A lone lysine beside a glycine-rich loop, with arginines all around, marks this site on thymidylate kinase.

Target: MARGYFITFEGLDGSGKTTQLRLLAASLTAAGRNVVTLRQPGGTALGDRIRGILLDSRSEASLGPIAPATEMALMFADRAQAIAEIIEPALASGSIVLCDRYTDSSEAYQGGGRQLGSERILAMHAAACGNLQPDLTLLLLPSLEGSLRRARRRNQRHTRQQGTDENRFERESDEFYRRIYDKYEEIAAREPRRVHPIRDEAPIEEIHTHILEIVSTRLGAPTP

Starting minibinder: MRFFDFDDAWWDEDDLYDLFEEADGMPDDEAMRLFSRIFGLNSRFLRAFSAFMRYRYLRRRRR

A model of the two together, with the target as the first chain:
């Protein structure tokens, strides 16, 4: 049985990853492919508990601040479980796996944003994930200015909706997001065969058509 | 206020707002077709489209 194809979606919050992942999944399914989707952190029962710790704005109130190295370790614990339980079995059965965030997210957010550096992230990837790499990474990365504007708009929405409630990542500075953006650029430059940046600031359907063309070409390519 | 319950918390909230803003510019039938492709024809679709219609209502109150 031929091994499946592992595709990841990457980018800053609000870059359209979820919408595009779902549209791609629908198009591939309509074309007769077996498709498995997940997002990280989460996707397994254990992973959903870890996601709660990492993303719930009330975690710091109940648990205290989460150290950057702890954040990194929890992300990789979640990832290791998702590989064992979902990703590897799906790939072994010939399915296409669409994963919303993977190790590149940890390199960008923990390596860049939290300033832990790429070396530590890649060491964790080797140890916890066996260096399992996506065959293709779709990096939705429009302009930095657009990305910061989305982050500021998100903060305004949450302030109006929740009063004093806070998301752990929503209170971060522009500099945090700049470091993430820069790390994604570095990753794309480092691995140009795997990582395909999508810089379009276009309607949802136009971006979807572009993504579908990229994926269809890769699935039909004789190598890799 | 969340657009989905915890079982559907998979979605990035900013991606949902972007979807809603783009869909607001569409005729209702076009928006419904887009949502059905994204969410499927199931309870997720019904919750998502209901949330979109509420979003559209709230925007009209501001204008």
């Amino acid at each position: 049985m031929a091994r499946g194809y592992f595709i990841t979606f990457e980018g800053l919050d609000g870059s359209g990853k979820t919408t595009q992942l779902r549209l791609l999944a629908a198009s591939l399914t309509a074309a007769g492919r077996n498709v498995v989707t997940l997002r990280q952190p989460g996707g397994t029962a254990l992973g959903d508990r870890i996601r709660g710790i990492l993303l719930d704005s009330r975690s710091e109130a109940s648990l205290g601040p989460i150290a950057p190295a702890t954040e990194m370790a929890l992300m990789f614990a979640d990832r290791a479980q998702a590989i064992a339980e979902i990703i590897e079995p799906a790939l072994a059965s010939g399915s296409i796996v669409l994963c919303d965030r993977y190790t590149d997210s940890s390199e960008a957010y923990q390596g860049g944003g939290r300033q832990l550096g790429s070396e530590r992230i890649l060491a964790m990837h080797a140890a916890a994930c066996g260096n399992l790499q996506p065959d293709l990474t779709l990096l939705l990365l429009p302009s930095l200015e657009g990305s910061l504007r989305r982050a500021r708009r998100r903060n305004q929405r949450h302030t109006r909706q929740q009063g004093t409630d806070e998301n752990r990542f929503e209170r971060e500075s522009d500099e945090f997001y700049r470091r993430i953006y820069d790390k994604y650029e570095e990753i794309a430059a480092r691995e140009p065969r795997r990582v395909h940046p999508i810089r379009d600031e276009a309607p949802i359907e136009e971006i979807h058509t572009h993504i579908l063309e990229i994926v269809s070409t890769r699935l039909g390519a004789p190598t890799p | 206020m969340r657009f989905f319950d915890f079982d559907d918390a998979w979605w990035d909230e900013d991606d949902l707002y972007d979807l809603f803003e783009e869909a607001d510019g569409m005729p209702d039938d076009e928006a419904m077709r887009l949502f059905s492709r994204i969410f499927g024809l199931n309870s997720r679709f019904l919750r998502a489209f209901s949330a979109f219609m509420r979003y559209r209502y709230l925007r009209r109150r501001r204008r």

All structures and outcomes here are computed, and none has been tested experimentally. Each candidate is compared with the parent, the best design so far.

Q: Binder Y17 rests on target R157, while binder R37 touches target L23 and pairs with E205. What follows from Y to F at position 17 and R to M at position 37?

A: Computed binding goes down, so the parent stays. Both packing contacts survive, but the pose shifts and binder D15 leaves target G16. Neutral methionine cannot keep the salt bridge, though binder R33 takes it over.

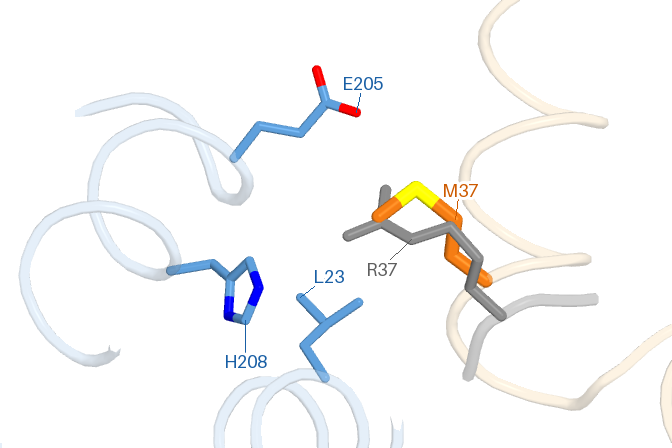
R to M at position 37 near target L23, E205 and H208, with the old side chain gray, the new orange and the target blue. These views use one predicted model apiece and draw its polar contacts as dashes; the text follows the consensus of the predictions, so the two can differ.

Q: Binder W11 lies against target T18, T19 and R22, and binder D15 hydrogen-bonds to the backbone of target G16 through T18. What about W to F at position 11 and D to E at position 15?

A: The pair is predicted to strengthen binding and is carried forward. F11 keeps the same neighbors, while E15 hydrogen-bonds to target T18 and T19. Glutamate's reach may help, but neither mutation is tested alone here.

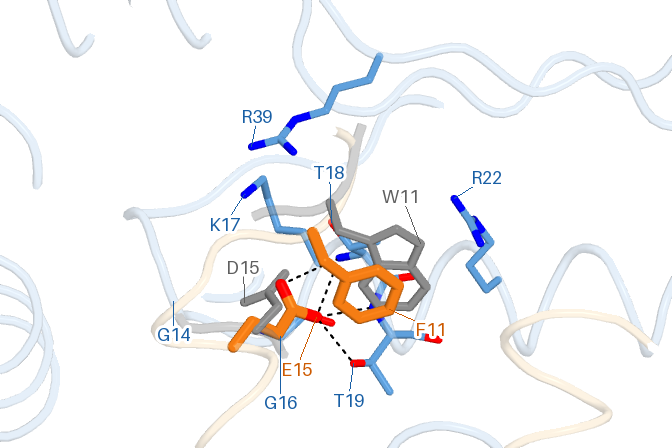
D to E at position 15 and W to F at position 11, with target G16, K17, T18, T19 and R22.

Q: Binder E13 grazes target Q161, and binder I38 sits on target R22 and L23. How do E to K at position 13 and I to M at position 38 fare?

A: They are predicted to impair binding and are dropped. K13 finds no lasting partner, and M38 adds target T19 but loses a backbone hydrogen bond to R22. Added positive charge may suit this arginine-rich site poorly.

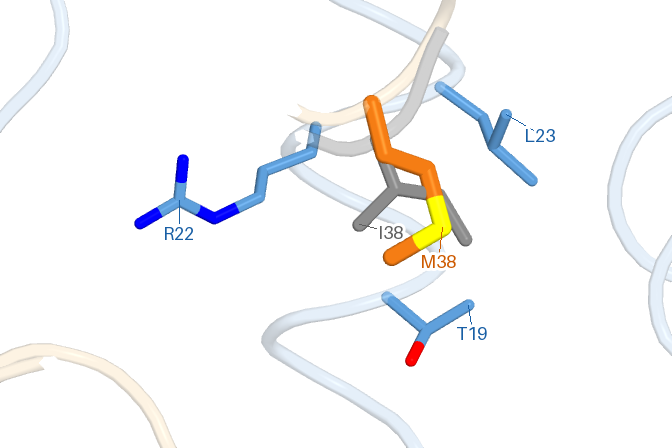
I to M at position 38, with target T19, R22 and L23.

Q: Binder W10, in a loop, covers target T18, L21, R22 and T37 through R39. What does W to M at position 10 do?

A: Computed binding falls, and tryptophan stays. Methionine keeps most contacts but loses target T18, and binder E15 loses a backbone hydrogen bond to target T19. The slimmer side chain probably fills this patch less fully.

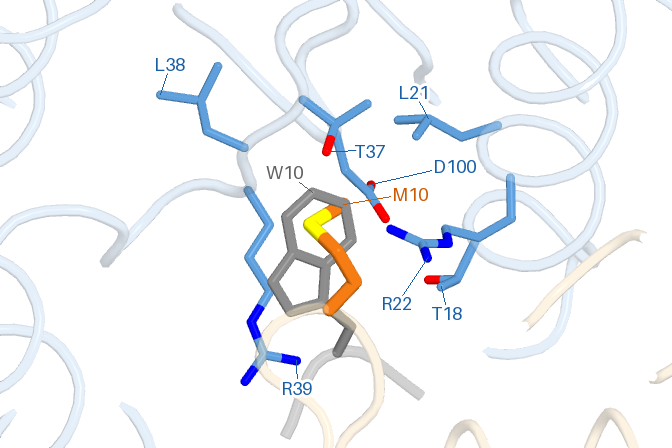
W to M at position 10, with target T18, L21, R22 and T37 through R39.

Q: Binder E15 hydrogen-bonds to target T18 and T19, binder L19 brushes target I204, and binder R44 lies near target R22. What comes of E to N at position 15, L to F at position 19 and R to A at position 44?

A: Predicted binding weakens sharply, and the parent stands. No reliable pose emerges, so the cause cannot be traced to one mutation.

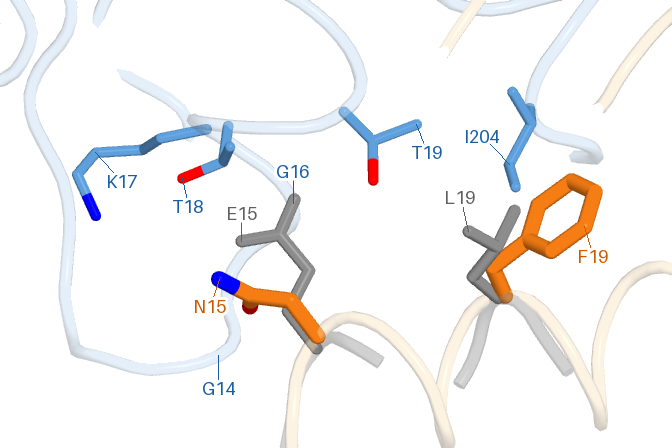
E to N at position 15 and L to F at position 19, overlaid on the parent's pose near target G16, T18, T19 and I204.

Q: With binder L19 only skimming target I204, what does L to K at position 19 do alone?

A: It is predicted to impair binding severely and is discarded. The model cannot place the binder with confidence. So light a contact does not explain this; leucine may support the binder's own fold.

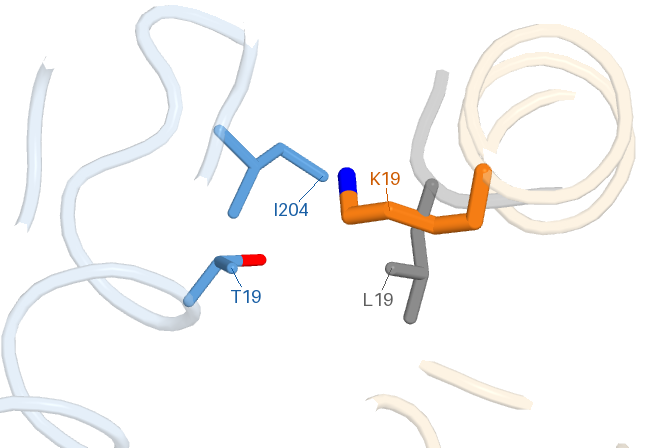
L to K at position 19, with target T19 and I204.

Q: Binder E15 holds target T18 and T19, and binder R37 pairs with target E205. What about E to Q at position 15 and R to K at position 37?

A: Computed binding goes down, leaving the parent in place. K37 preserves the salt bridge, but Q15 has just a hydrogen bond to target T18. The missing negative charge is a plausible cause, though not isolated.

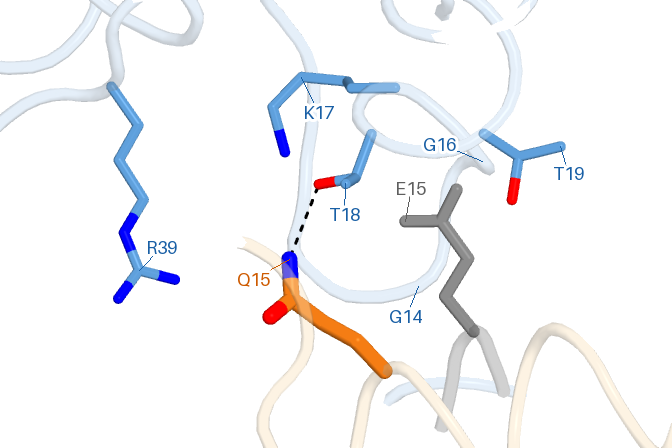
E to Q at position 15, with target G16, K17, T18 and T19.

Q: Binder W10 spans target L21 and R39, binder D12 sits near target D13, and binder E15 meets target T18 and T19. What follows from W to L at position 10, D to Y at position 12 and E to H at position 15?

A: A large loss of binding is predicted, and none is kept. There is no trustworthy pose to inspect; altering two well-connected residues together may be too disruptive.

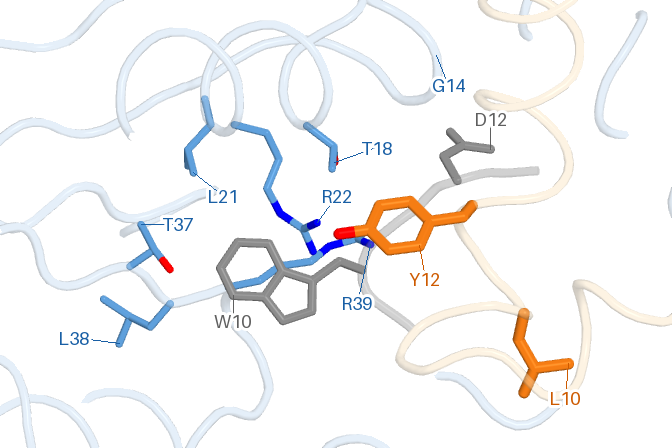
W to L at position 10 and D to Y at position 12, overlaid on the parent's pose near target G14, T18, L21 and R39.

Q: Binder A9 and W10 both make backbone hydrogen bonds to target R39, while binder G25 has no regular partner. How do A to P at position 9, W to M at position 10 and G to D at position 25 fare?

A: Together they are predicted to improve binding and give the new parent. M10 packs against target L21, R22, R39 and D100, P9 makes only light contact, and D25 none that lasts. Binder D12, E15 and E21 gain salt bridges to target R51, R154 and R153. Since methionine alone did worse, its company matters; perhaps proline stiffens the loop.

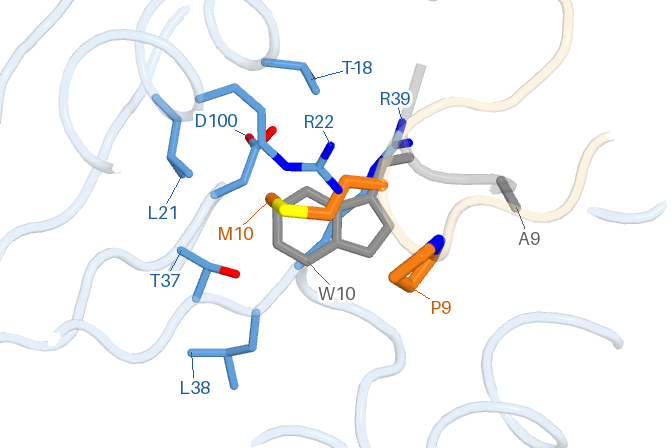
W to M at position 10 and A to P at position 9, with target L21, R22, R39 and D100.

Q: Binder R33 has no persistent target contact. What does R to E at position 33 do?

A: Computed binding is essentially unchanged, and arginine stays. E33 lies near target E205, but any repulsion seems to matter little.

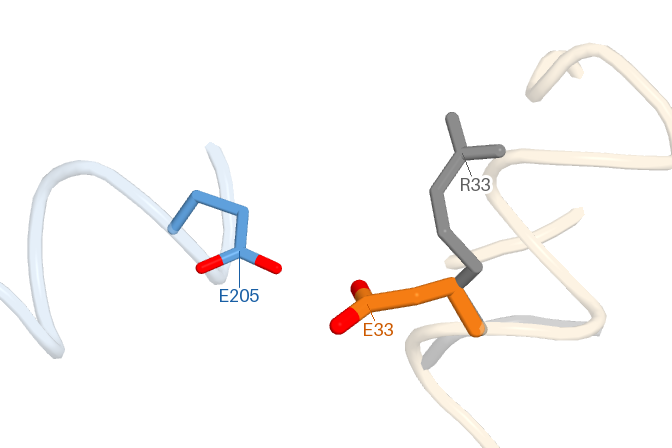
R to E at position 33, with target E205.

Q: Binder E15 now pairs with target R39 and R154, binder M26 grazes target I204, and binder R37 pairs with target E205. What comes of E to D at position 15, M to L at position 26 and R to S at position 37?

A: Computed binding plunges, so all are dropped. D15 keeps both salt bridges but loses a hydrogen bond to target T18, L26 makes no stable contact, and S37 gives up the E205 bridge. Any of these could contribute.

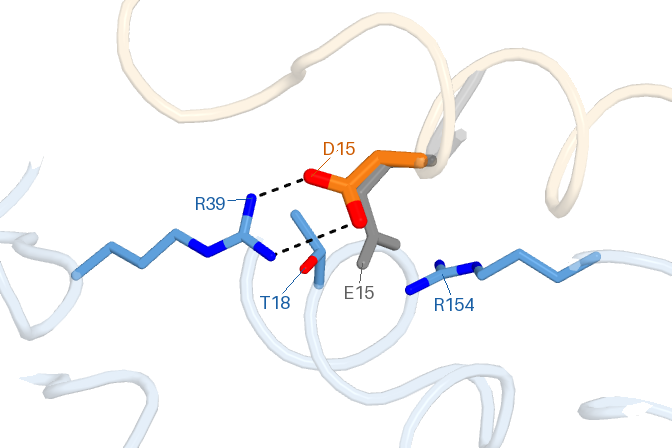
E to D at position 15, with target T18, R39 and R154.

Q: Binder M10 nestles among target L21, R22, R39 and D100. What about M to R at position 10?

A: This is predicted to weaken binding greatly, and methionine stays. The packing disappears, R10 sits near target R22, and several salt bridges elsewhere break. A positive charge is probably unwelcome between arginines.

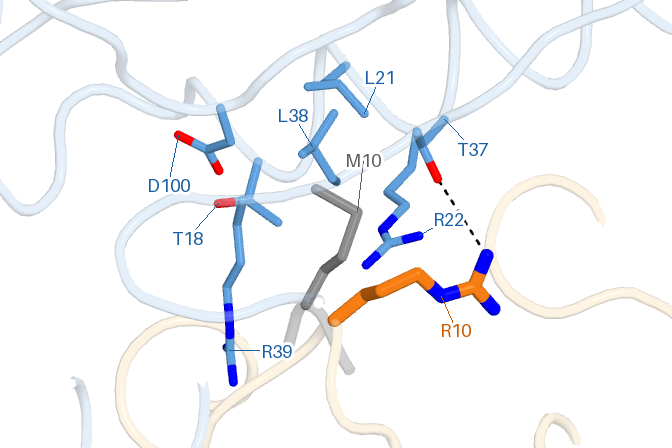
M to R at position 10, with target L21, R22, R39 and D100.

Q: Binder E22 leans on target I204. What does E to M at position 22 do?

A: Predicted binding holds level, and the parent is retained. M22 keeps that contact and adds target G16, suggesting the charge is dispensable.

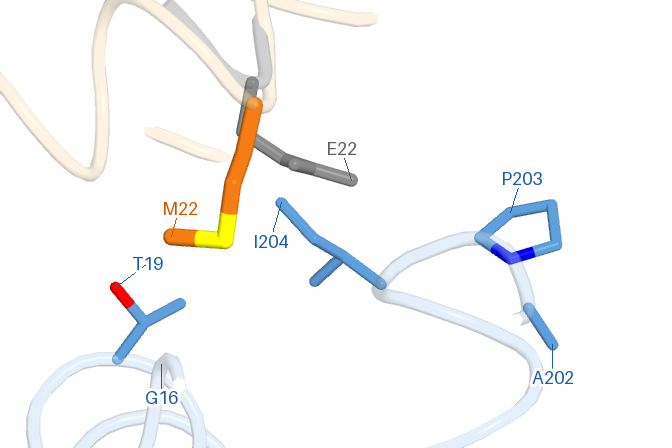
E to M at position 22, with target G16 and I204.

Q: Binder D18, on the first helix, forms salt bridges with target R154 and R157. What follows from D to T at position 18?

A: Computed binding goes up, and this candidate becomes the parent. Threonine gives up both bridges to pack on target G14 and hydrogen-bond to its backbone. A small neutral group may let the helix settle against the glycine-rich loop.

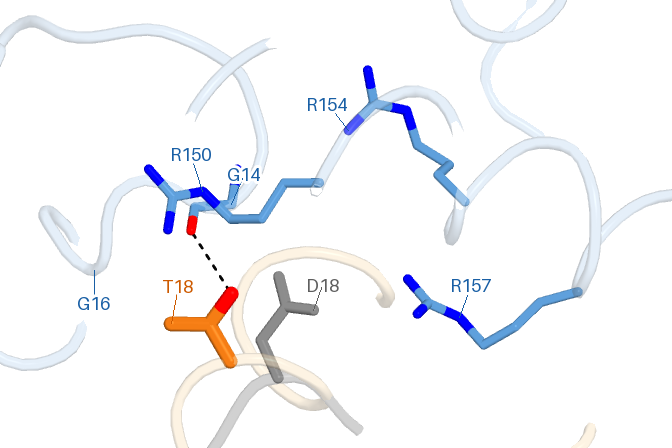
D to T at position 18, with target G14, R154 and R157.

Q: Binder P9 and M10 meet target R39, and binder D14 pairs with target R154 and R157. How do P to Y at position 9, M to D at position 10 and D to Y at position 14 fare?

A: They are predicted to weaken binding and are set aside. Y9 hydrogen-bonds to target R22 instead. D10 gains a salt bridge to R39 but sheds its other packing, and Y14 forfeits both bridges. Those losses probably outweigh the gains.

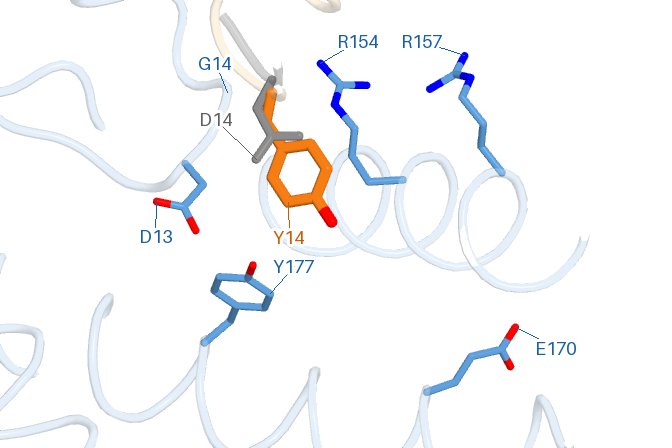
D to Y at position 14, with target D13, R154 and R157.

Q: Binder E15 now hydrogen-bonds to the backbone of target G14 through T18 and pairs with K17. What does E to D at position 15 do alone?

A: It is predicted to impair binding heavily, so glutamate stays. D15 keeps those bonds, so the contacts only partly explain the drop. It nears target D100, and both it and binder T18 lose their packing on target G14. The shorter side chain may force a poorer fit.

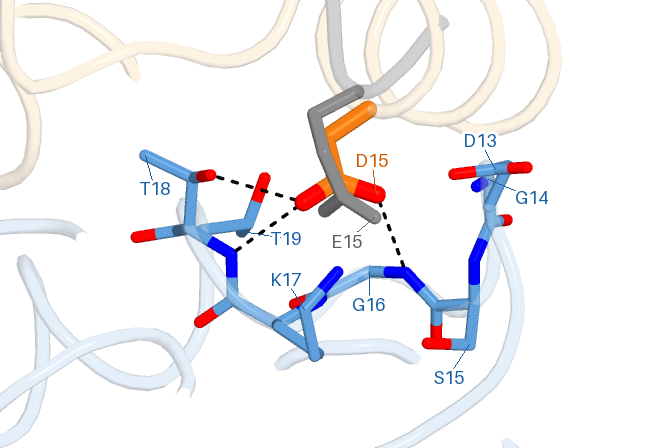
E to D at position 15, with target G14 through T19.

The best design is the candidate that introduced threonine at position 18, with far stronger predicted binding than the start and a confidently modelled interface.

Final sequence: MRFFDFDDPMFDEDELYTLFEEADDMPDDEAMRLFSRIFGLNSRFLRAFSAFMRYRYLRRRRR

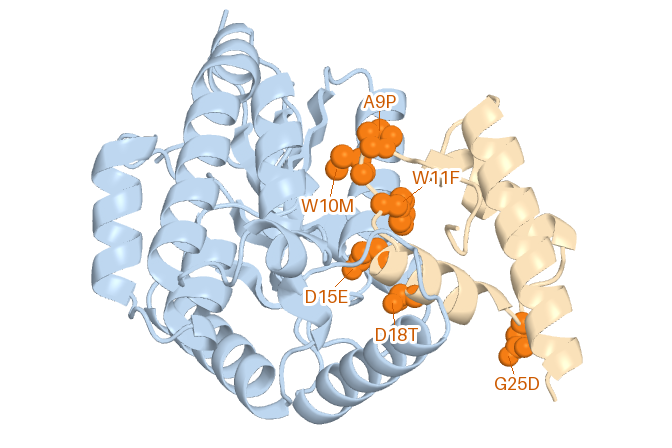
The final complex, target pale blue and binder pale orange, with side chains that differ from the start as orange spheres.

The predictions favor glutamate at binder position 15, reaching target K17 and the backbone around it, with a small neutral threonine at 18 against target G14. They favor nonpolar packing at 10 and 11: methionine, accompanied by P9 and D25, and phenylalanine. Binder acids at 8, 14 and 21 meet target arginines, while binder R37 and I38 cover target L23, with R37 also pairing with target E205. Positions 22 and 33 tolerate the substitutions tried. The predictions argue against charge at 10, lysine in place of leucine at 19, and shortening or neutralizing the glutamate at 15.